The nanobody covered a largely hydrophobic surface on its target, Conserved domain protein, where aliphatic and aromatic side chains from the strands met the surrounding loops, including a proline-rich stretch near the C terminus. Every structure here was predicted, and every outcome was deduced from those models without any measurement.

Target sequence: MKVVVKLFGGIKSEKDFPRNEEKDLIVETEKPLTIYELIDFLSLNKKPFIVVLNGVILTNLSIQIKDGDEISLFPPIAGG

Starting nanobody: QLQLVESGGGLVQPGGSLRLSCEASGFTFSDYYMAWYRQAPGKQRELVAFISYDDDTLYADSVKGRFTISRDNAKNTVYLQMNSLRPEDTAIYYCAKISQDRSGLTSPYWGKGTPVTVSS

Folding the sequences together gives this model.
């Protein structure tokens, strides 16, 4: 399974991942992950990100990602 | 009283342009992500464009290069410039305030919508 992860607002993963020409992370795993598991895999699980999957803003992070998916992470709402 | 009031919709020929506006009140506008969604008859509501409080943007693939989202925090207003309109862009367009619930999950608040019809 291979997916593209776009990080916005200064979000950075401390793990070293390949990047495409647009500097998005290329994430490859042996098995499918949920969005929650992907965030943990990226070592980012301490923040309640706004998550966009294939152009859909998610209201549920238990959705399983598939090969070829595009995920965008945005920081939490600043004013609450 | 949280309010989102969309305007600027109408009937337009293919290839034409429209500019949608959404005036917001009842919250600190500059703190929130804002979005435009659309819903065509018989279809689910879909994200069209998304703008962060830091002006980062994201677009649906079907509108990239044709639509531009922008915001003016001084006027509490978000805009959608729609160019090169196609019949498949026909939908009710909704402004949305993107909030998070107590668990940190995304929880949109919807405006009333403004209809857009693209036909010859």
């Amino acid at each position: 399974m291979k997916v593209v992860v776009k990080l916005f607002g200064g979000i950075k993963s401390e793990k070293d991942f390949p990047r495409n020409e647009e500097k998005d992370l290329i994430v490859e795993t042996e098995k499918p992950l949920t969005i929650y598991e992907l965030i943990d895999f990226l070592s980012l699980n301490k923040k309640p990100f706004i998550v966009v999957l294939n152009g859909v803003i998610l209201t549920n992070l238990s959705i399983q990602i598939k090969d070829g998916d595009e995920i965008s992470l945005f920081p939490p709402i600043a004013g609450g | 009283q949280l309010q989102l009031v969309e305007s600027g919709g109408g009937l337009v020929q293919p290839g034409g342009s429209l500019r949608l506006s959404c005036e917001a009140s009842g919250f600190t506008f500059s703190d929130y992500y804002m979005a435009w969604y659309r819903q065509a008859p018989g279809k689910q509501r879909e994200l069209v464009a998304f703008i962060s409080y830091d002006d980062d943007t994201l677009y649906a693939d079907s509108v990239k290069g044709r639509f531009t989202i922008s915001r003016d925090n001084a006027k509490n207003t978000v805009y959608l410039q729609m160019n090169s309109l196609r019949p498949e862009d026909t939908a009710i367009y909704y402004c949305a305030k993107i909030s998070q619930d107590r668990s940190g999950l995304t929880s949109p608040y919807w405006g009333k919508g403004t209809p857009v019809t693209v036909s010859s």

Residues are numbered sequentially along each chain, not by an antibody scheme. At the start, the binder's CDR1 lay against target Ile50, Phe74 and Ile77, its CDR2 spanned target Phe8, Val52, Ile57 and Phe74, and its CDR3 hydrogen-bonded to the target backbone at Pro48, Leu58 and Ile77.

## Trial 1: F50L

F50L in CDR2 was computed to be favorable and became the baseline. The leucine kept the phenylalanine's contacts with target Ile57 and Phe74 but gave up target Ile50, which binder Thr106 picked up. A smaller hydrophobe may have let the neighboring loops settle better.

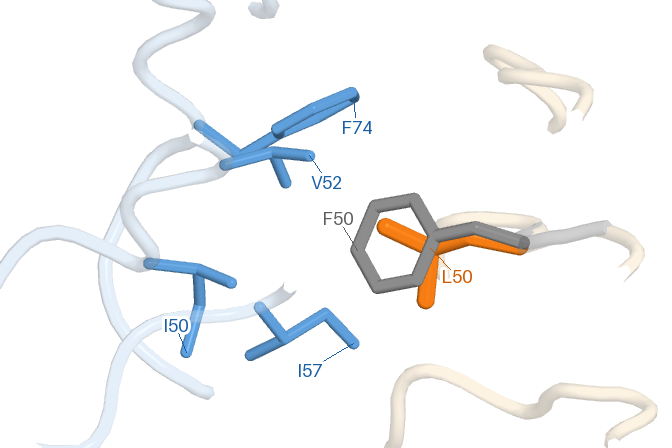
F50L is shown with target Ile50, Val52, Ile57 and Phe74, the old side chain in gray, the new in orange and the target residues in blue. Dashes in these pictures mark polar contacts in a single prediction; some don't hold up in repeat predictions, and the text doesn't count them.

## Trial 2: T106L

T106L in CDR3 was expected to hurt badly. The threonine had rested against target Ile50 and hydrogen-bonded to the backbone of target Leu58. Leucine has no hydroxyl to offer, but the complex could not be modelled reliably, so the cause remained uncertain.

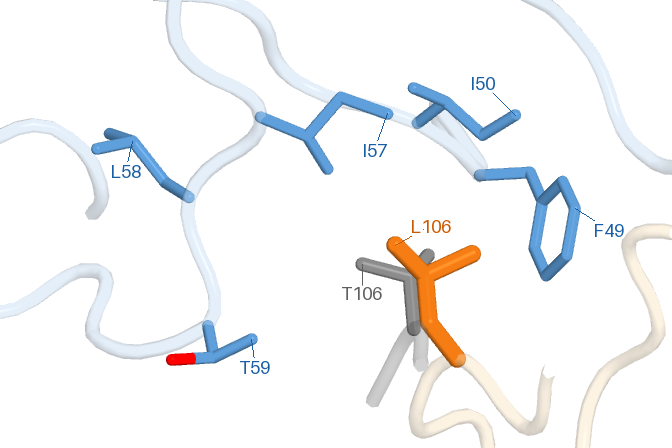
T106L is shown with target Phe49, Ile50, Ile57, Leu58 and Thr59.

## Trial 3: D31L

D31L in CDR1 was computed to be about neutral and was not kept. The aspartate had only grazed target Ile77 and Ala78, whereas leucine packed against Ala78 and made a backbone-to-backbone hydrogen bond with it. Closer contact at this edge brought no evident benefit.

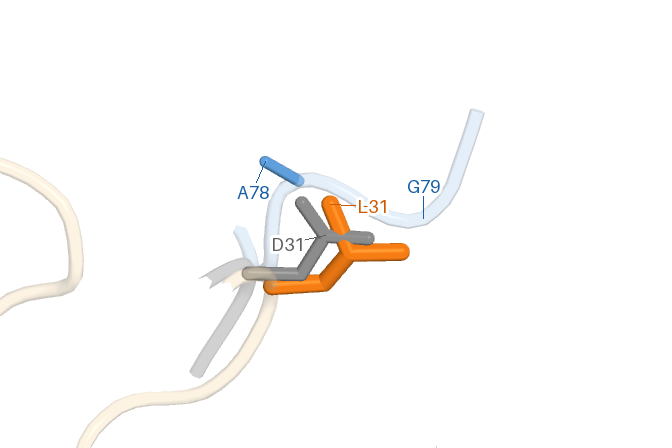
D31L is shown beside target Ala78 and Gly79.

## Trial 4: D31L and L50F

Pairing D31L with the reversion L50F was computed to be unfavorable. Binder Leu31 merely brushed the target, while Phe50 regained target Ile50 and binder Thr106 lost it. Since D31L alone had been neutral, the returning ring was the likelier cause.

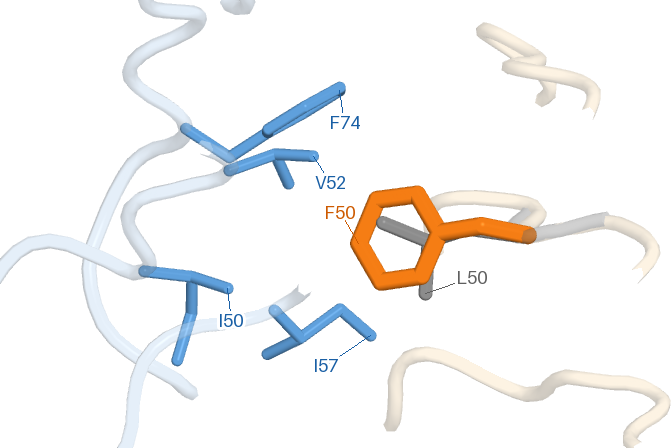
L50F is shown with target Ile50, Val52, Ile57 and Phe74.

## Trial 5: T106N

T106N was expected to hurt. No dependable model emerged to show what became of the threonine's contacts with target Ile50 and Leu58. Asparagine can also donate hydrogen bonds, so that ability alone was apparently insufficient.

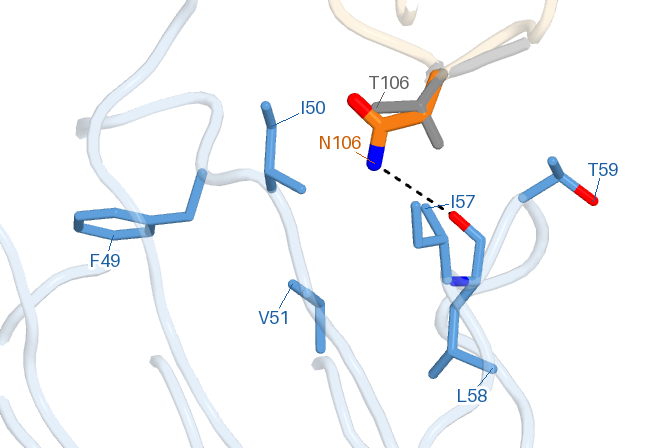
T106N is shown with target Phe49, Ile50, Val51, Ile57, Leu58 and Thr59.

## Trial 6: Y32M and T106L

Together, Y32M and T106L were expected to help, and both entered the baseline. In CDR1, Met32 kept the tyrosine's contact with target Ile77. Binder Leu106 lost the threonine's hydrogen bond but lay against target Phe49 and Ile50. Binder Leu50 and Ile98 also gained target Ile50, while binder Gln100 lost it along with its bond to target Pro48. Met32 thus changed how T106L fared, though its own contacts did not reveal why.

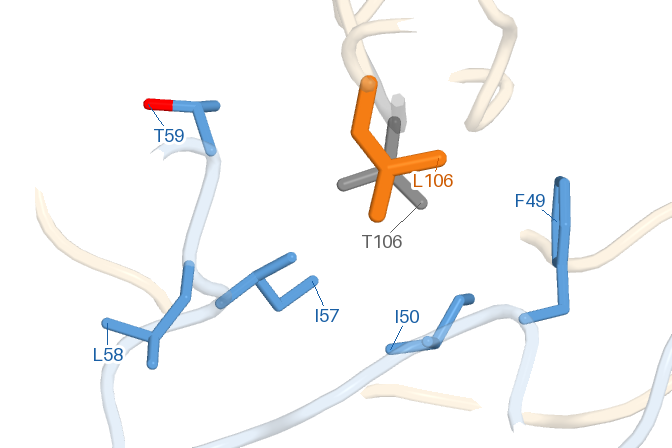
T106L is shown among target Phe49, Ile50, Ile57, Leu58 and Thr59.

## Trial 7: Y33W, Y53F and L58W

The combination of Y33W, Y53F and L58W was computed to be strongly unfavorable. Binder Tyr33 and Tyr53 had hydrogen-bonded to the target backbone at Pro75 and Pro76, respectively, and binder Leu58 had covered target Val52 and Phe74. Two tryptophans might have crowded this surface, but the binder could not be placed with confidence and no single mutation could be blamed.

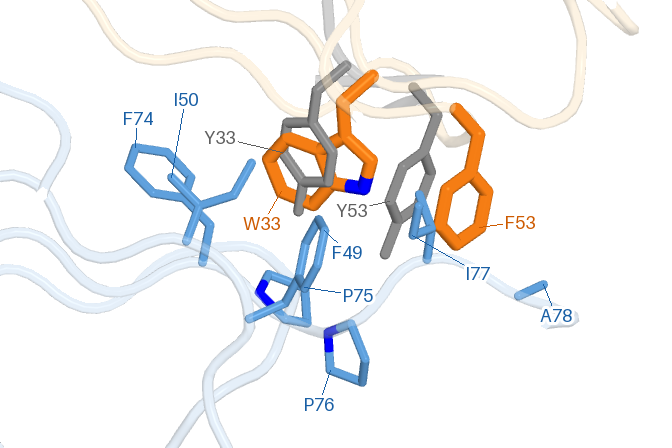
Y33W and Y53F are shown with target Phe49, Ile50 and Phe74 through Ala78.

## Trial 8: Y33F, L105Q and P108Q

Y33F, L105Q and P108Q were jointly computed to be favorable and were carried forward. In CDR1, Phe33 gave up target Phe49 and the bond to Pro75, kept target Ile50 and Phe74, and added Ile77, an apolar setting suited to a plain ring. Binder Gln100 gained hydrogen bonds to the target backbone at Pro48 and Ile77. CDR3 positions 105 and 108 had little target contact before or after, but the three contributions could not be separated.

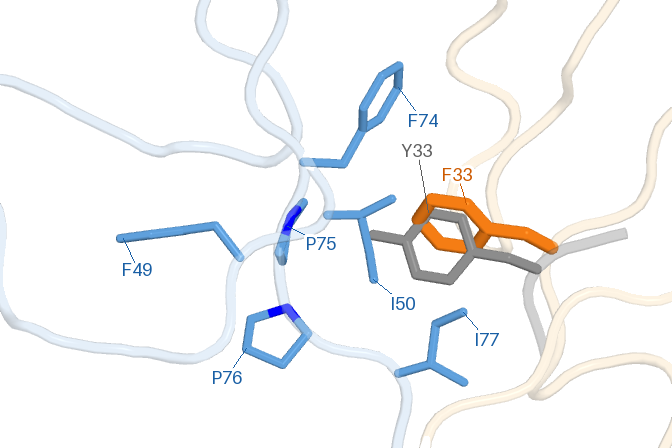
Y33F is shown with target Phe49, Ile50 and Phe74 through Ile77.

## Trial 9: M32L, L50W and Y53S

M32L, L50W and Y53S were expected to hurt severely, and gave no trustworthy complex. Binder Met32 and Tyr53 had both leaned on target Ile77, and binder Leu50 on target Phe74. Excess bulk at position 50 and loss of the ring at 53 were both plausible causes.

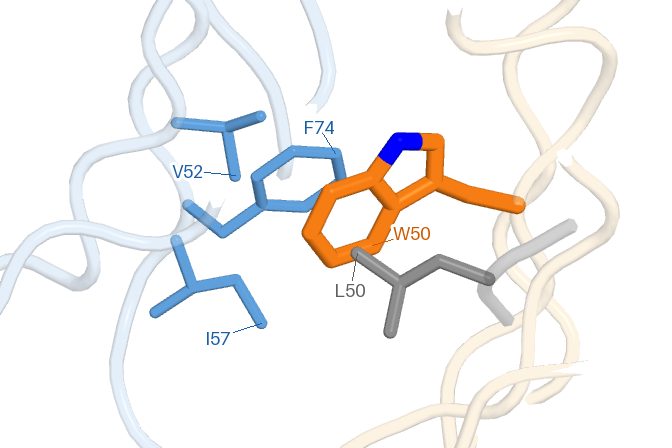
L50W is shown with target Val52, Ile57 and Phe74.

## Trial 10: L106V

L106V was expected to help and joined the baseline. Like the leucine, valine only skimmed target Ile50, Ile57, Leu58 and Thr59. The gains lay nearby: binder Leu50 and Ile98 reached target Ile57, and binder Gln105 hydrogen-bonded to the backbone of target Thr59. The shorter side chain perhaps let its neighbors approach more closely.

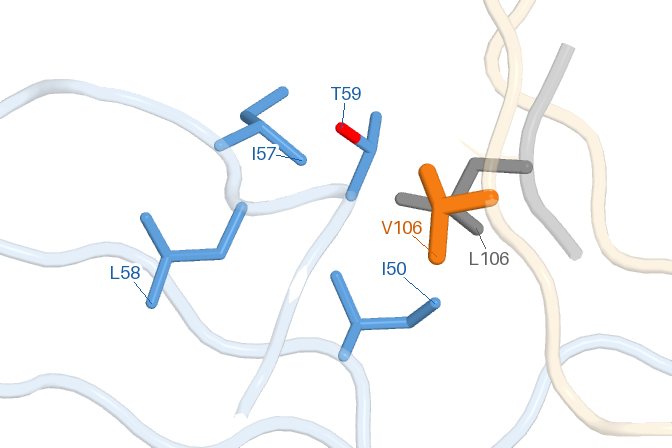
L106V is shown with target Ile50, Ile57, Leu58 and Thr59.

## Trial 11: F27S

F27S in CDR1 was computed to be unfavorable. Neither side chain consistently touched the target, yet binder Met32 lost target Ile77, and binder Leu47 and Leu50 lost target Ile57. The phenylalanine probably supported the loop from within.

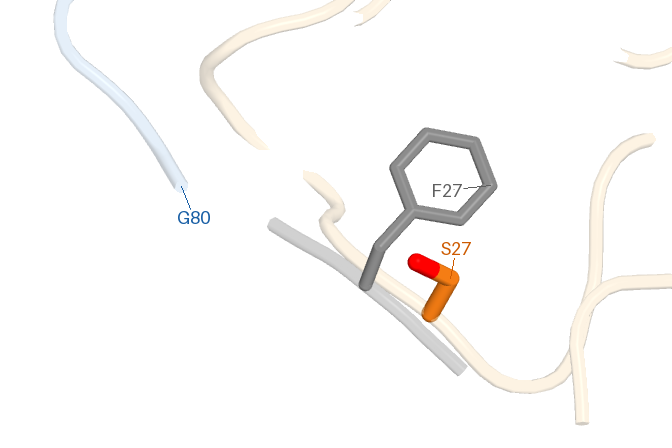
F27S is shown with target Gly80.

## Trial 12: L50F

On its own, L50F was expected to hurt. The ring kept target Phe74 but traded Ile57 for Val52, and the binder's framework Leu47 also lost target Ile57. Leucine therefore seemed the better fit in this background too.

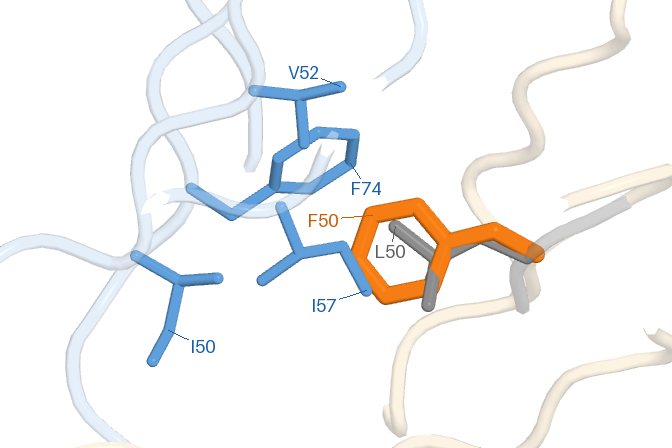
L50F is shown among target Ile50, Val52, Ile57 and Phe74.

## Trial 13: D31F, F33L and V106I

Introducing D31F, F33L and V106I was computed to be highly unfavorable. Binder Phe31 stayed peripheral, and Ile106 settled more firmly against target Ile50 and Thr59. However, binder Leu33 and Ile98 both lost target Ile77, which may have outweighed that gain.

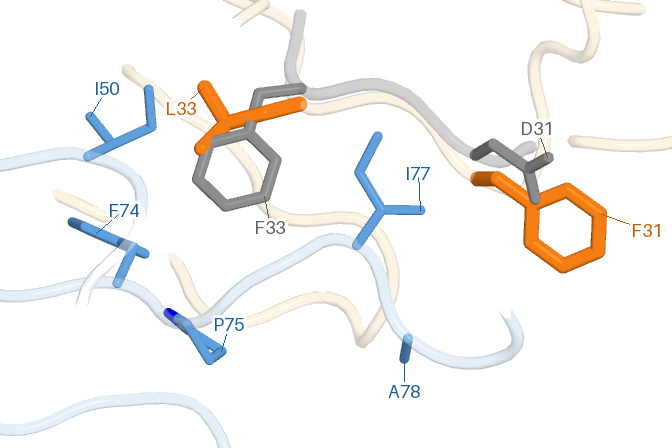
F33L and D31F are shown with target Ile50, Phe74, Pro75, Ile77 and Ala78.

## Trial 14: F27W, L58Q and I98T

F27W, L58Q and I98T were expected to hurt greatly, and left the binder's placement unresolved. Binder Leu58 had covered target Val52 and Phe74, and binder Ile98 had bridged target Ile57 and Ile77. Polar replacements presumably suited those surfaces poorly, although tryptophan at position 27 could also have disturbed CDR1.

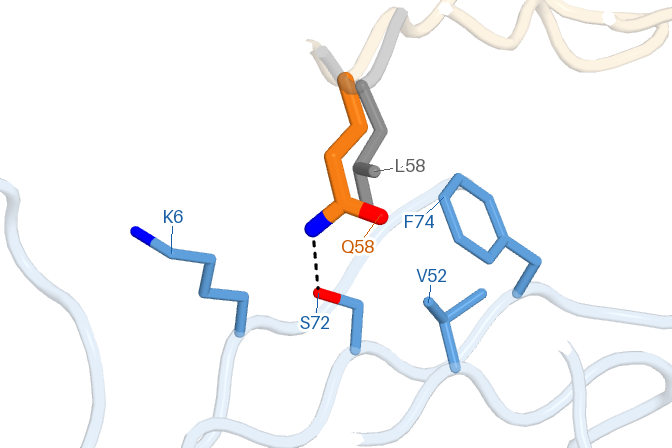
L58Q is shown with target Lys6, Val52, Ser72 and Phe74.

## Trial 15: D56L

D56L in CDR2 was computed to be unfavorable. Leucine kept the contact with target Phe8 and added Phe74, but forfeited the aspartate's hydrogen bond to the backbone of target Gly9. Binder Ser52 also lost target Phe74. The polar anchor appeared to be worth more than extra hydrophobic surface.

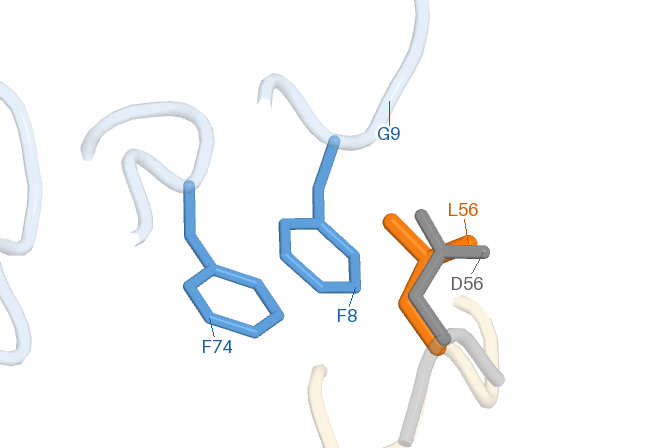
D56L is shown with target Phe8, Gly9 and Phe74.

## Trial 16: M32Y and I98V

M32Y with I98V was expected to make little difference, and the baseline stood. Binder Tyr32 held target Ile77 and added a hydrogen bond to the backbone of target Gly80, while the shorter Val98 kept target Ile77 but lost Ile57. The mutations may have cancelled, or each may have mattered little.

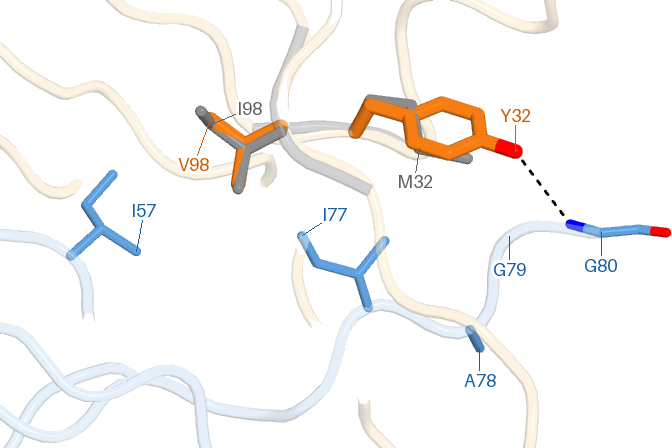
M32Y and I98V are shown with target Ile57 and Ile77 through Gly80.

## Trial 17: F33L and Q108D

F33L with Q108D was computed to be strongly unfavorable. Binder Leu33 and Ile98 again lost target Ile77, and binder Asp108 dropped the glutamine's glancing contacts with target Ile57 and Thr59. The resemblance to trial 13 pointed toward F33L, though it was never tested alone.

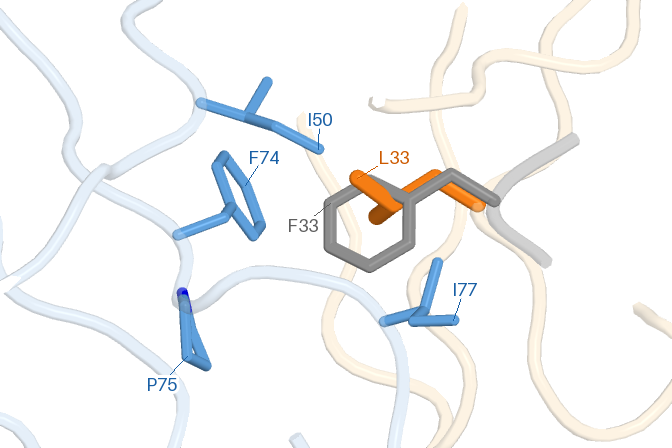
F33L is shown with target Ile50, Phe74, Pro75 and Ile77.

## Trial 18: S52G and D56I

The CDR2 pair S52G and D56I was expected to hurt badly. Glycine lost the serine's contact with target Phe74, while isoleucine lay against target Phe8, Gly9 and Phe74 without the aspartate's hydrogen bond. Binder Met32 and Ile98 also left target Ile77. The missing bond and a more flexible loop could both have contributed.

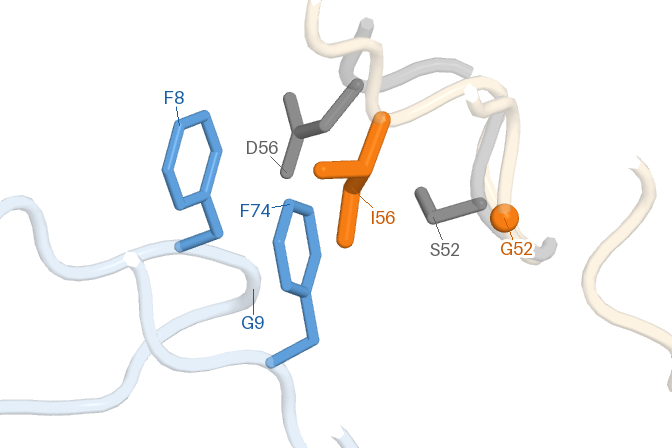
D56I and S52G are shown with target Phe8, Gly9 and Phe74.

## What the predictions favored

The best design was the baseline from trial 10, carrying Y32M, Y33F, F50L, L105Q, T106V and P108Q. It was computed to be far more favorable than the start, with a confidently modelled interface.

Final nanobody: QLQLVESGGGLVQPGGSLRLSCEASGFTFSDMFMAWYRQAPGKQRELVALISYDDDTLYADSVKGRFTISRDNAKNTVYLQMNSLRPEDTAIYYCAKISQDRSGQVSQYWGKGTPVTVSS

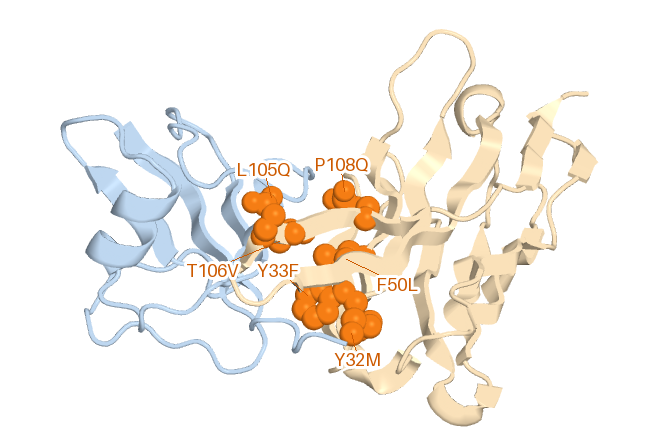
The final complex is shown with the target in pale blue, the binder in pale orange and the side chains that differ from the start as orange spheres.

The predictions favored well-fitted hydrophobic cover over target Ile50, Val52, Ile57, Phe74 and Ile77. On the binder, that meant phenylalanine at 33, leucine at 50 and 58, and an aliphatic residue at 98, flanked by Met32, Leu47 and Ser52. Valine was preferred to leucine at 106, a position sensitive to the rest of the sequence. Around this core, binder Tyr53 hydrogen-bonded to the target backbone at Pro76, Asp56 at Gly9, Gln100 at Pro48 and Ile77, and Gln105 at Thr59.

Single mutations in the binder argued against phenylalanine at 50, leucine in place of Asp56, and serine in place of Phe27. Less directly, combined mutations argued against leucine or tryptophan at 33 and polar residues at 58 and 98. Overall, the models favored hydrophobic side chains sized to their sites and ringed by hydrogen bonds to the target backbone, over simply adding bulk.